# Tuning a minibinder against a DSBA-like thioredoxin domain

The starting design is a 67-residue minibinder that lays its fourth strand along a strand of the target, with its first helix packed alongside. The target is a DSBA-like thioredoxin domain-containing protein from Actinomycetes. All structures and binding outcomes here are computed predictions, with no assay behind them.

Target sequence: MRARGFSSGLSCYVHSLLSQGGTLVHIDVWAELSCPWCYLGIRHLRRALAEFPHATQVEVCLHAFLLEAELDHALDVPRKVHRIEDLGESLDEVLAEDARLEKLGRAEGIVFDFDHAIVAPTTSAHRAVAAATDFDLVNDTSCGADTSALKLAEAIGRAYFEMALDISDPDVLIGCAQDIGMPAEYVVEALASSEYASRVFSDFQIGIQMGIGCLPTYLFDRRFVVEDHQTVTALSNILATAYENSGKDL

Starting binder: MSEEEIRRELKLALKVFGVAEKVREIRPEERGGDHIFRVYLSDDSIVTIRVYKNEDGEFMVKLRKQN

Here is the predicted structure of the unmutated complex.
């Protein structure tokens, strides 16, 4: 088991017992919850799944990839300023990227507030998403477009990018969970538990080991790596083909 | 990695990534033990496909589009 491709030690025993039946396509997504390309990438994947006739046989697992792992508290500066002054990005590149994102966001009904977005650590938000993954496993809702993990990741993205909220704040994360109908106690436990913190950093370490160079990164069936944000059409085509070929491996 | 195995993985990757019927030309490159394929598509776009093994010895395939 541990010698297989991306297969990690996390959830190996549960995966072998619960995911054997019915799942024909498996998608691992490494994403940063404060990355706007990841927010769009998750939205596009959910739309591709919503239109896919066999979505109930597609399982998506979200994995943390931390862009500022050393950050331990929210900063009192706008995200745009931080990118320029602390991270060394040019003003022209930041403005061009934000304009591209705003255009793509409008096509999805997303209104980015890049002027007011803040700088916040994401480890607590990733722990909440990991807890939503466990909620999905308990409730047998881990396939398709509407898993609690996917819904929560989108709710956190909305809170961060559209409402300019601090996603390191437990109250913000609890509100996101309530918005998607997930019991708040799953978030409370995630934030109190060192086991979820360990899962977040383990997923990050696996992403580093894989040599992830841009986000989001999608891994289809534990061997087909697709780097960078993709259109809904591109994801739909990959889904359809992965599905056609998955039956041959069974 | 045998040449037969690499060809099998490339063929499957072209199919999974949805470009198999659009391939006009494939130019192989080898660098540092990795097998890299520059794939020229019928719409004049180019994708790069890298066939490699992970630390566990399992085949991996990475696609990168060129803009």
């Amino acid at each position: 088991m541990r010698a297989r491709g991306f297969s990690s030690g996390l959830s190996c025993y549960v995966h072998s017992l619960l995911s054997q039946g019915g799942t024909l396509v498996h998608i691992d997504v490494w994403a940063e919850l404060s990355c706007p390309w990841c927010y769009l990438g998750i939205r596009h994947l959910r739309r591709a799944l919503a239109e896919f006739p066999h979505a109930t046989q597609v399982e998506v697992c979200l994995h943390a990839f931390l862009l500022e792992a050393e950050l331990d508290h929210a900063l009192d500066v706008p995200r745009k300023v931080h990118r320029i002054e602390d991270l060394g990005e040019s003003l022209d590149e930041v403005l061009a990227e934000d304009a591209r994102l705003e255009k793509l966001g409008r096509a999805e009904g997303i209104v980015f507030d890049f002027d007011h977005a803040i700088v916040a650590p994401t480890t607590s938000a990733h722990r909440a998403v990991a807890a939503a993954t466990d909620f999905d496993l308990v409730n047998d809702t881990s396939c398709g477009a509407d898993t609690s993990a996917l819904k929560l990741a989108e709710a956190i993205g909305r809170a961060y990018f559209e409402m300019a909220l601090d996603i390191s704040d437990p109250d913000v994360l609890i509100g996101c969970a309530q918005d998607i109908g997930m019991p708040a106690e799953y978030v409370v436990e995630a934030l109190a538990s060192s086991e979820y913190a360990s899962r977040v950093f383990s997923d990050f370490q696996i992403g580093i080991q894989m040599g992830i160079g841009c986000l989001p990164t999608y891994l289809f069936d534990r061997r087909f790596v697709v780097e960078d944000h993709q259109t809904v059409t591109a994801l739909s085509n990959i889904l359809a083909t992965a599905y056609e070929n998955s039956g041959k491996d069974l | 990695m045998s040449e037969e195995e690499i060809r099998r993985e490339l063929k499957l990757a072209l199919k999974v990534f949805g470009v198999a019927e659009k391939v006009r030309e494939i130019r192989p490159e080898e660098r540092g033990g990795d097998h890299i394929f520059r794939v020229y598509l019928s719409d004049d776009s180019i994708v790069t496909i890298r066939v490699y093994k992970n630390e566990d010895g399992e085949f991996m395939v990475k696609l990168r589009k060129q803009n």

The binder's Val61 and Leu63 pair backbone to backbone with the target strand around Arg223 and Val225. From the binder's helix, Leu12, Val16 and Phe17 gather around target Phe224, and Glu9 forms a salt bridge with target Arg223. Each mutant is built on and compared with the parent, meaning the best design so far.

## The binder's hairpin and pairing strand

E58D shortens binder Glu58, which rests against target Arg4 and hydrogen-bonds to the backbone of Gly5. The edit is predicted to be neutral and is not kept. Asp58 holds no steady contact, while the backbone of binder Lys15 gains a hydrogen bond to target Thr241. These contacts with the target's N-terminus may be worth little.

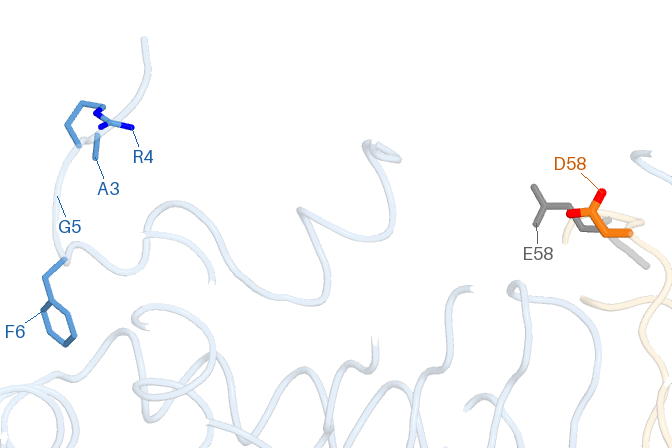
E58D near target Ala3, Arg4, Gly5 and Phe6, with the old side chain gray, the new one orange and target residues blue. Only one of the repeated predictions is pictured each time, with dashes for its possible hydrogen bonds; the discussion ignores those that don't recur across predictions.

Y52F and N54L come together in the binder's third strand, where Tyr52 grazes target Val225 and Asn54 grazes Gly5. The pair is predicted to be deleterious and is dropped. The mutant cannot be placed reliably on the target, so contacts offer no explanation, and neither edit can be singled out.

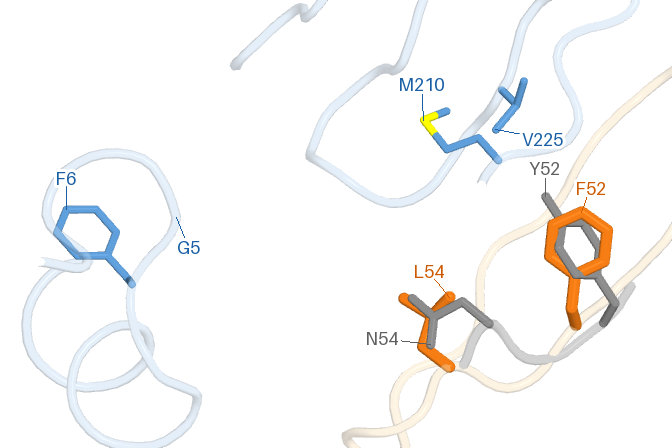
Y52F and N54L, with target Gly5, Phe6, Met210 and Val225.

D56N removes the charge from binder Asp56, a loop residue that brushes target Ala3, Arg4 and Gly5. The prediction is neutral, and the parent stays. Asn56 has no lasting contact, suggesting that this charge matters little.

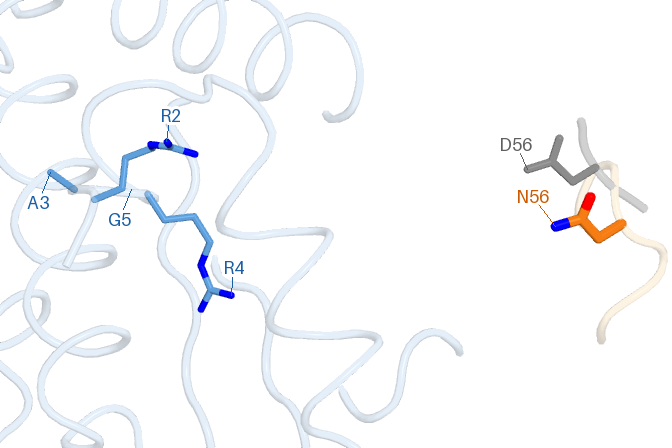
D56N beside target Arg2, Ala3, Arg4 and Gly5.

The next mutant combines E58R and V61M. Binder Glu58 touches target Arg4 and Gly5, while Val61 pairs with the target strand and lies against Phe224. Together the edits are predicted to be beneficial, and this becomes the parent. Arg58 now packs against target Arg223, and Met61 keeps the valine's contacts. Binder Phe17 also reaches target Val225, and the backbones of binder Val16 and Phe59 hydrogen-bond to target Thr241 and Arg223, respectively. The binder seems to seat more snugly, though either edit or both could be responsible.

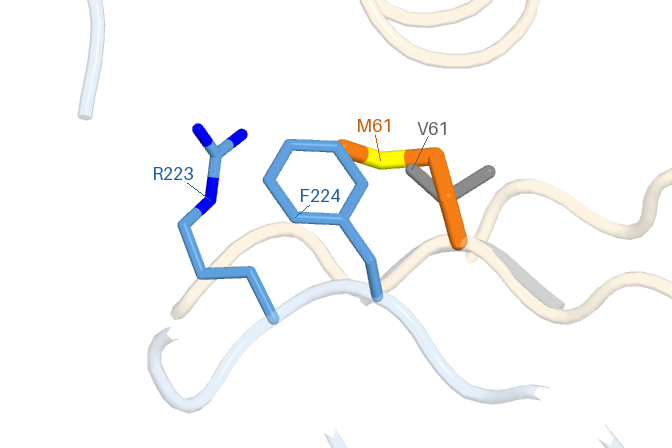
V61M with target Arg223 and Phe224.

## Around target Arg223 and Phe224

E9S puts a small, uncharged residue in place of binder Glu9, the salt-bridge partner of target Arg223. It is predicted to be strongly deleterious. Ser9 only skims target Leu250, and the bridge is gone. Binder Val16 also loses its hydrogen bond to target Thr241, and Phe17 its contact with Val225. Some new packing elsewhere apparently cannot replace the charge pair.

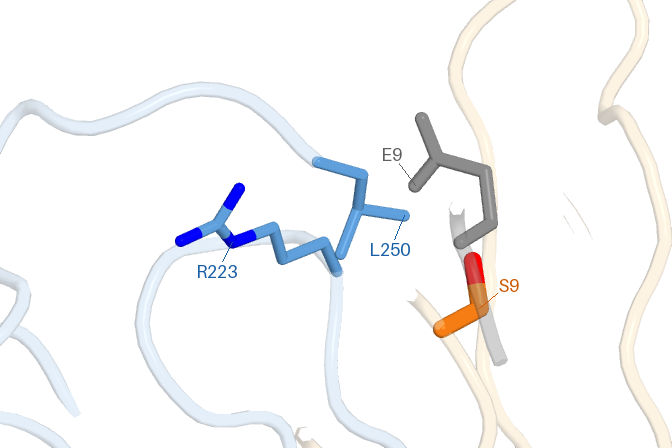
E9S with target Arg223 and Leu250.

F17R replaces binder Phe17, whose ring lies across target Phe224, Val225 and Val226. The predicted effect is severely deleterious, and no dependable bound arrangement emerges. A likely reason is that a charged group is costly to bury on this hydrophobic patch.

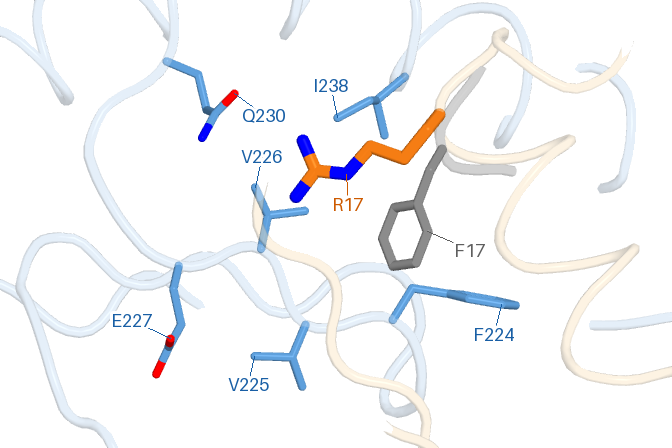
F17R overlaid on the parent's pose, with target Phe224, Val225, Val226, Glu227, Gln230 and Ile238.

E9D shortens binder Glu9, bridged to target Arg223, by one carbon. This is predicted to be strongly deleterious. Asp9 still makes the salt bridge, and binder Leu12 and Ala13 gain packing, but binder Val16 loses its bond to Thr241, Phe17 leaves Val225, and Arg58 leaves Arg223. The shorter acid may pull the helix out of position to reach its partner, so length seems to matter along with charge.

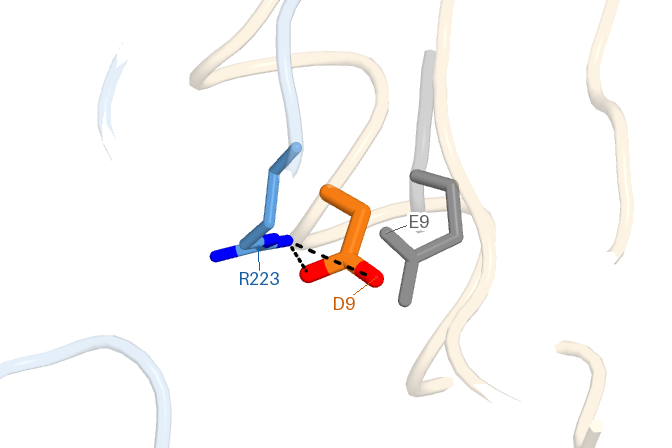
E9D next to target Arg223.

L12Y enlarges binder Leu12, which in this parent sits against target Phe224 and Asp249. The mutant comes out as highly deleterious in the prediction. Tyr12 contacts target Arg223, Phe224 and Asn245, but binder Val16 loses its bond to Thr241. Perhaps the bulky ring props the helix away from its earlier seat.

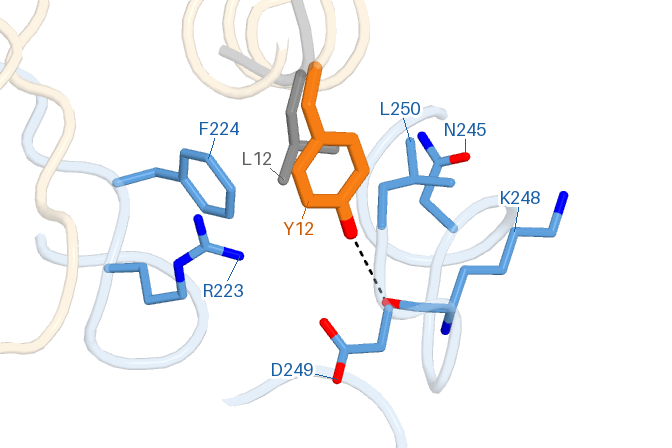
L12Y among target Arg223, Phe224, Asn245, Lys248, Asp249 and Leu250.

M61R changes binder Met61, which pairs with target Arg223 and Val225 and leans on Phe224. A large deleterious effect is predicted. Arg61 keeps those contacts but brings a positive charge close to Arg223. Binder Glu9 loses its salt bridge, and Val16 and Phe59 lose their backbone hydrogen bonds to the target. Repulsion probably upsets the network around Arg223.

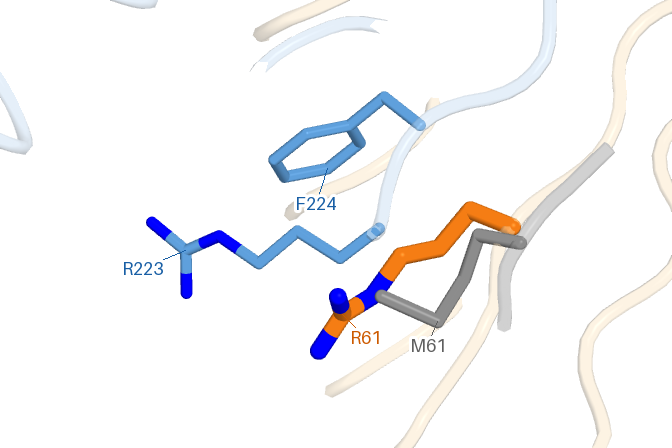
M61R with target Arg223 and Phe224.

L12K puts a lysine where binder Leu12 meets target Phe224 and Asp249. It too is predicted to be strongly deleterious, leaving the E58R/V61M design as the parent. Lys12 gives up Phe224, packs against target Leu250 and bonds to its backbone, and sits near the like charge of Arg223. Binder Val16 again loses its bond to Thr241. Lost hydrophobic cover and repulsion are both plausible causes.

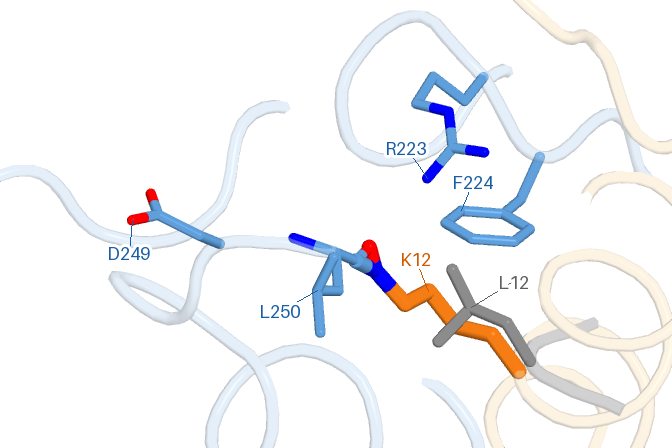
L12K with target Arg223, Phe224, Asp249 and Leu250.

## The strand at target Val225 and Glu227

K62R swaps one positive residue for another at binder Lys62, which lies along target Val225 and Glu227 and forms a salt bridge with the latter. The edit is predicted to be beneficial and joins the parent. Arg62 keeps those contacts and adds hydrogen bonds to the backbone of target Met210 and Gly211, while binder Met60 picks up target Arg222. Arginine's broad guanidinium group can donate hydrogen bonds in several directions, which likely lets it serve the acid and the nearby backbone at once.

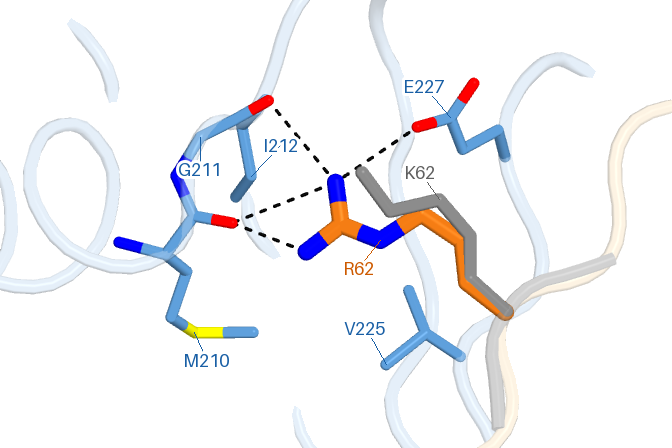
K62R with target Met210, Gly211, Ile212, Val225 and Glu227.

## Against the target's C-terminal helix

V16Y enlarges binder Val16, which touches target Phe224, Ala242 and Asn245 and bonds through its backbone to Thr241. The change is predicted to be neutral and is not carried forward. Tyr16 contacts target Phe220, Phe224 and Ala242 and hydrogen-bonds to Asp221, while binder Met60 loses Arg222. This looks like an even trade, and it suggests that the Thr241 bond is replaceable.

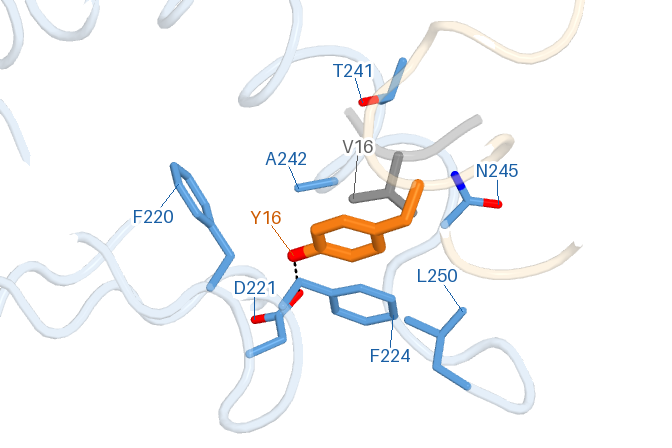
V16Y among target Phe220, Asp221, Phe224, Thr241, Ala242 and Asn245.

V16A and M61I alter two binder residues that touch target Phe224, with Val16 also meeting the target helix and Met61 pairing with the strand. The combination is predicted to be strongly deleterious and is discarded. Ile61 keeps the methionine's contacts. Ala16 touches target Phe224 and Thr241, with backbone bonds now to Asn237 and Ile238, and binder Phe17 comes off Phe224 and Val225. The helix may have slid, but the two edits cannot be separated.

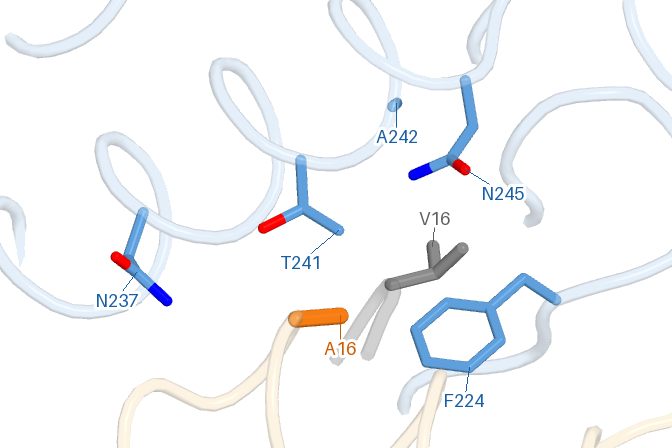
V16A with target Phe224, Asn237, Thr241, Ala242 and Asn245.

K15Q neutralizes binder Lys15, which makes only glancing contact with target Thr241. The prediction is deleterious, so lysine stays. The Gln15 backbone bonds to Thr241, while binder Val16 loses its packing against target Asn245. These small shifts do not clearly explain the result.

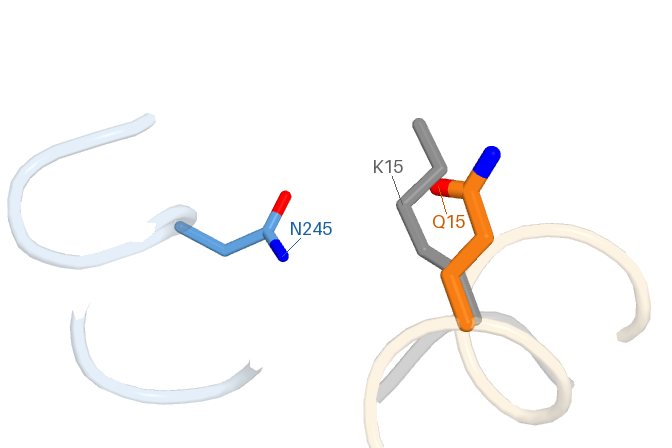
K15Q near target Asn245.

## The start of the binder's pairing strand

F59Y adds a hydroxyl to binder Phe59, which in this parent is only in light contact with target Arg223. It is predicted to be strongly deleterious and is not kept. Tyr59 makes a backbone hydrogen bond to Arg223, and binder Lys15 bonds to target Asn245, but Val16 loses its Thr241 bond and Asn245 packing. The cost may lie in the helix's seating, though how the hydroxyl would cause that is unclear.

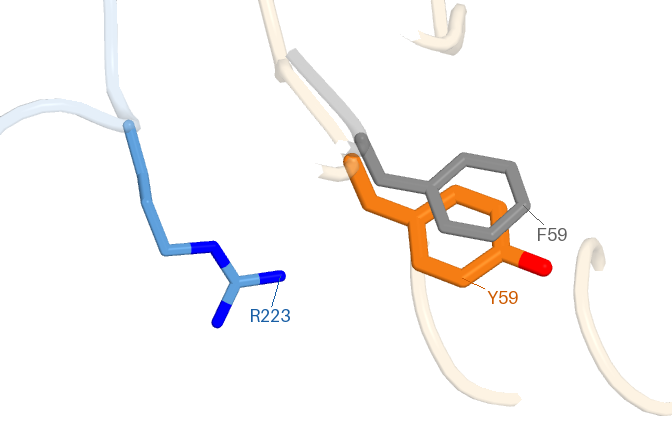
F59Y beside target Arg223.

F59P puts proline in place of the same binder Phe59, with its faint contact to target Arg223. This mutant is predicted to be beneficial and becomes the parent. Pro59 makes a backbone hydrogen bond to Arg223, but so does Tyr59, so that bond alone cannot explain the gain. Proline restricts the backbone and may hold the start of the strand in a shape suited to pairing.

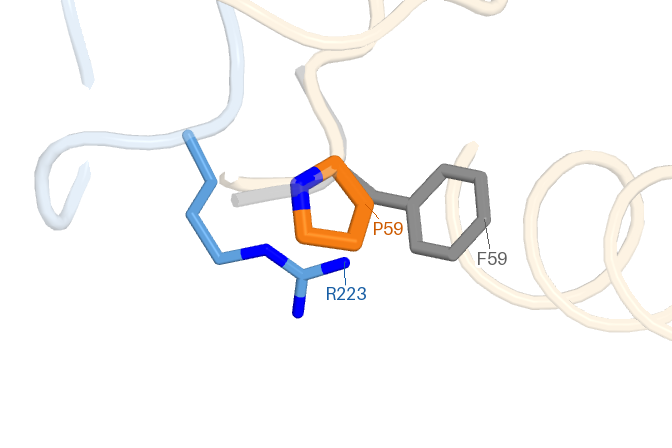
F59P beside target Arg223.

N54D places an acid at binder Asn54, in the neighboring strand, which has no stable contact with the target. The edit is predicted to be neutral, and the parent stands. Asp54 makes no steady contact either, as fits a position outside the interface.

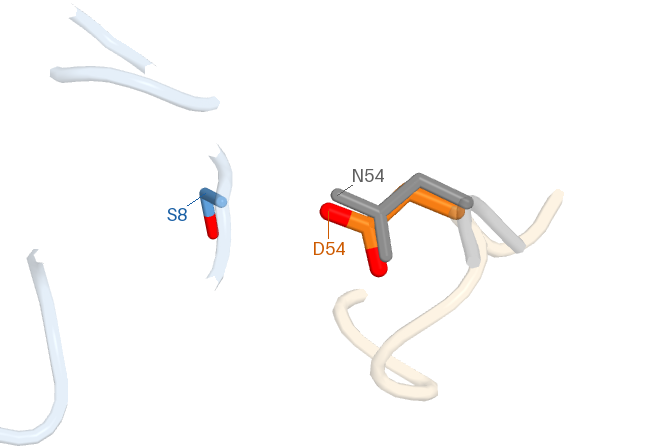
N54D with target Ser8.

## The interface as a whole

The best design carries E58R, F59P, V61M and K62R. It is predicted to bind far better than the start, with a confidently modelled interface.

Final binder: MSEEEIRRELKLALKVFGVAEKVREIRPEERGGDHIFRVYLSDDSIVTIRVYKNEDGRPMMRLRKQN

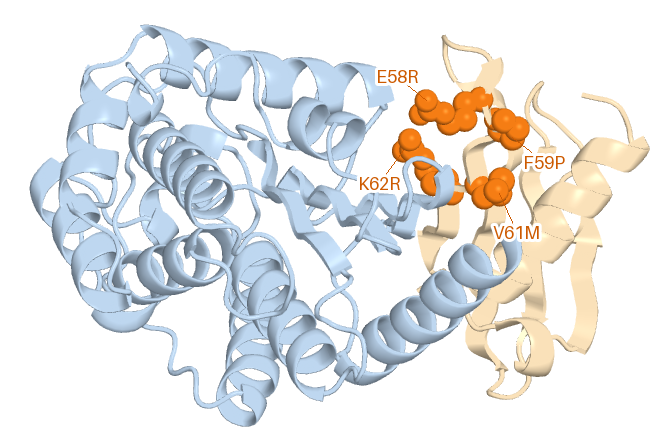
The final complex, with the target pale blue, the binder pale orange and side chains that differ from the start as orange spheres.

The predictions favor a binder that pairs a strand with the target from Arg223 to Glu227, here through the backbones of Met61 and Leu63. They also favor hydrophobic cover for target Phe224 from binder Leu12, Val16, Phe17 and Met61. Fit matters within that cluster: position 16 accepts valine or tyrosine, whereas position 12 prefers leucine to tyrosine.

Charged residues flank this core. Target Arg223 is best served by the full reach of a glutamate at binder position 9, and target Glu227 by an arginine at 62 that also engages the backbone of Met210 and Gly211. Proline is the best residue tried at binder position 59, while Arg58 and Met61 are supported as a pair.

The predictions argue against positive charges at binder positions 12, 17 and 61, shorter residues at 9, glutamine at 15, tyrosine at 59, and the combinations V16A/M61I and Y52F/N54L. Conservative polar swaps near the target's N-terminus are predicted to change little.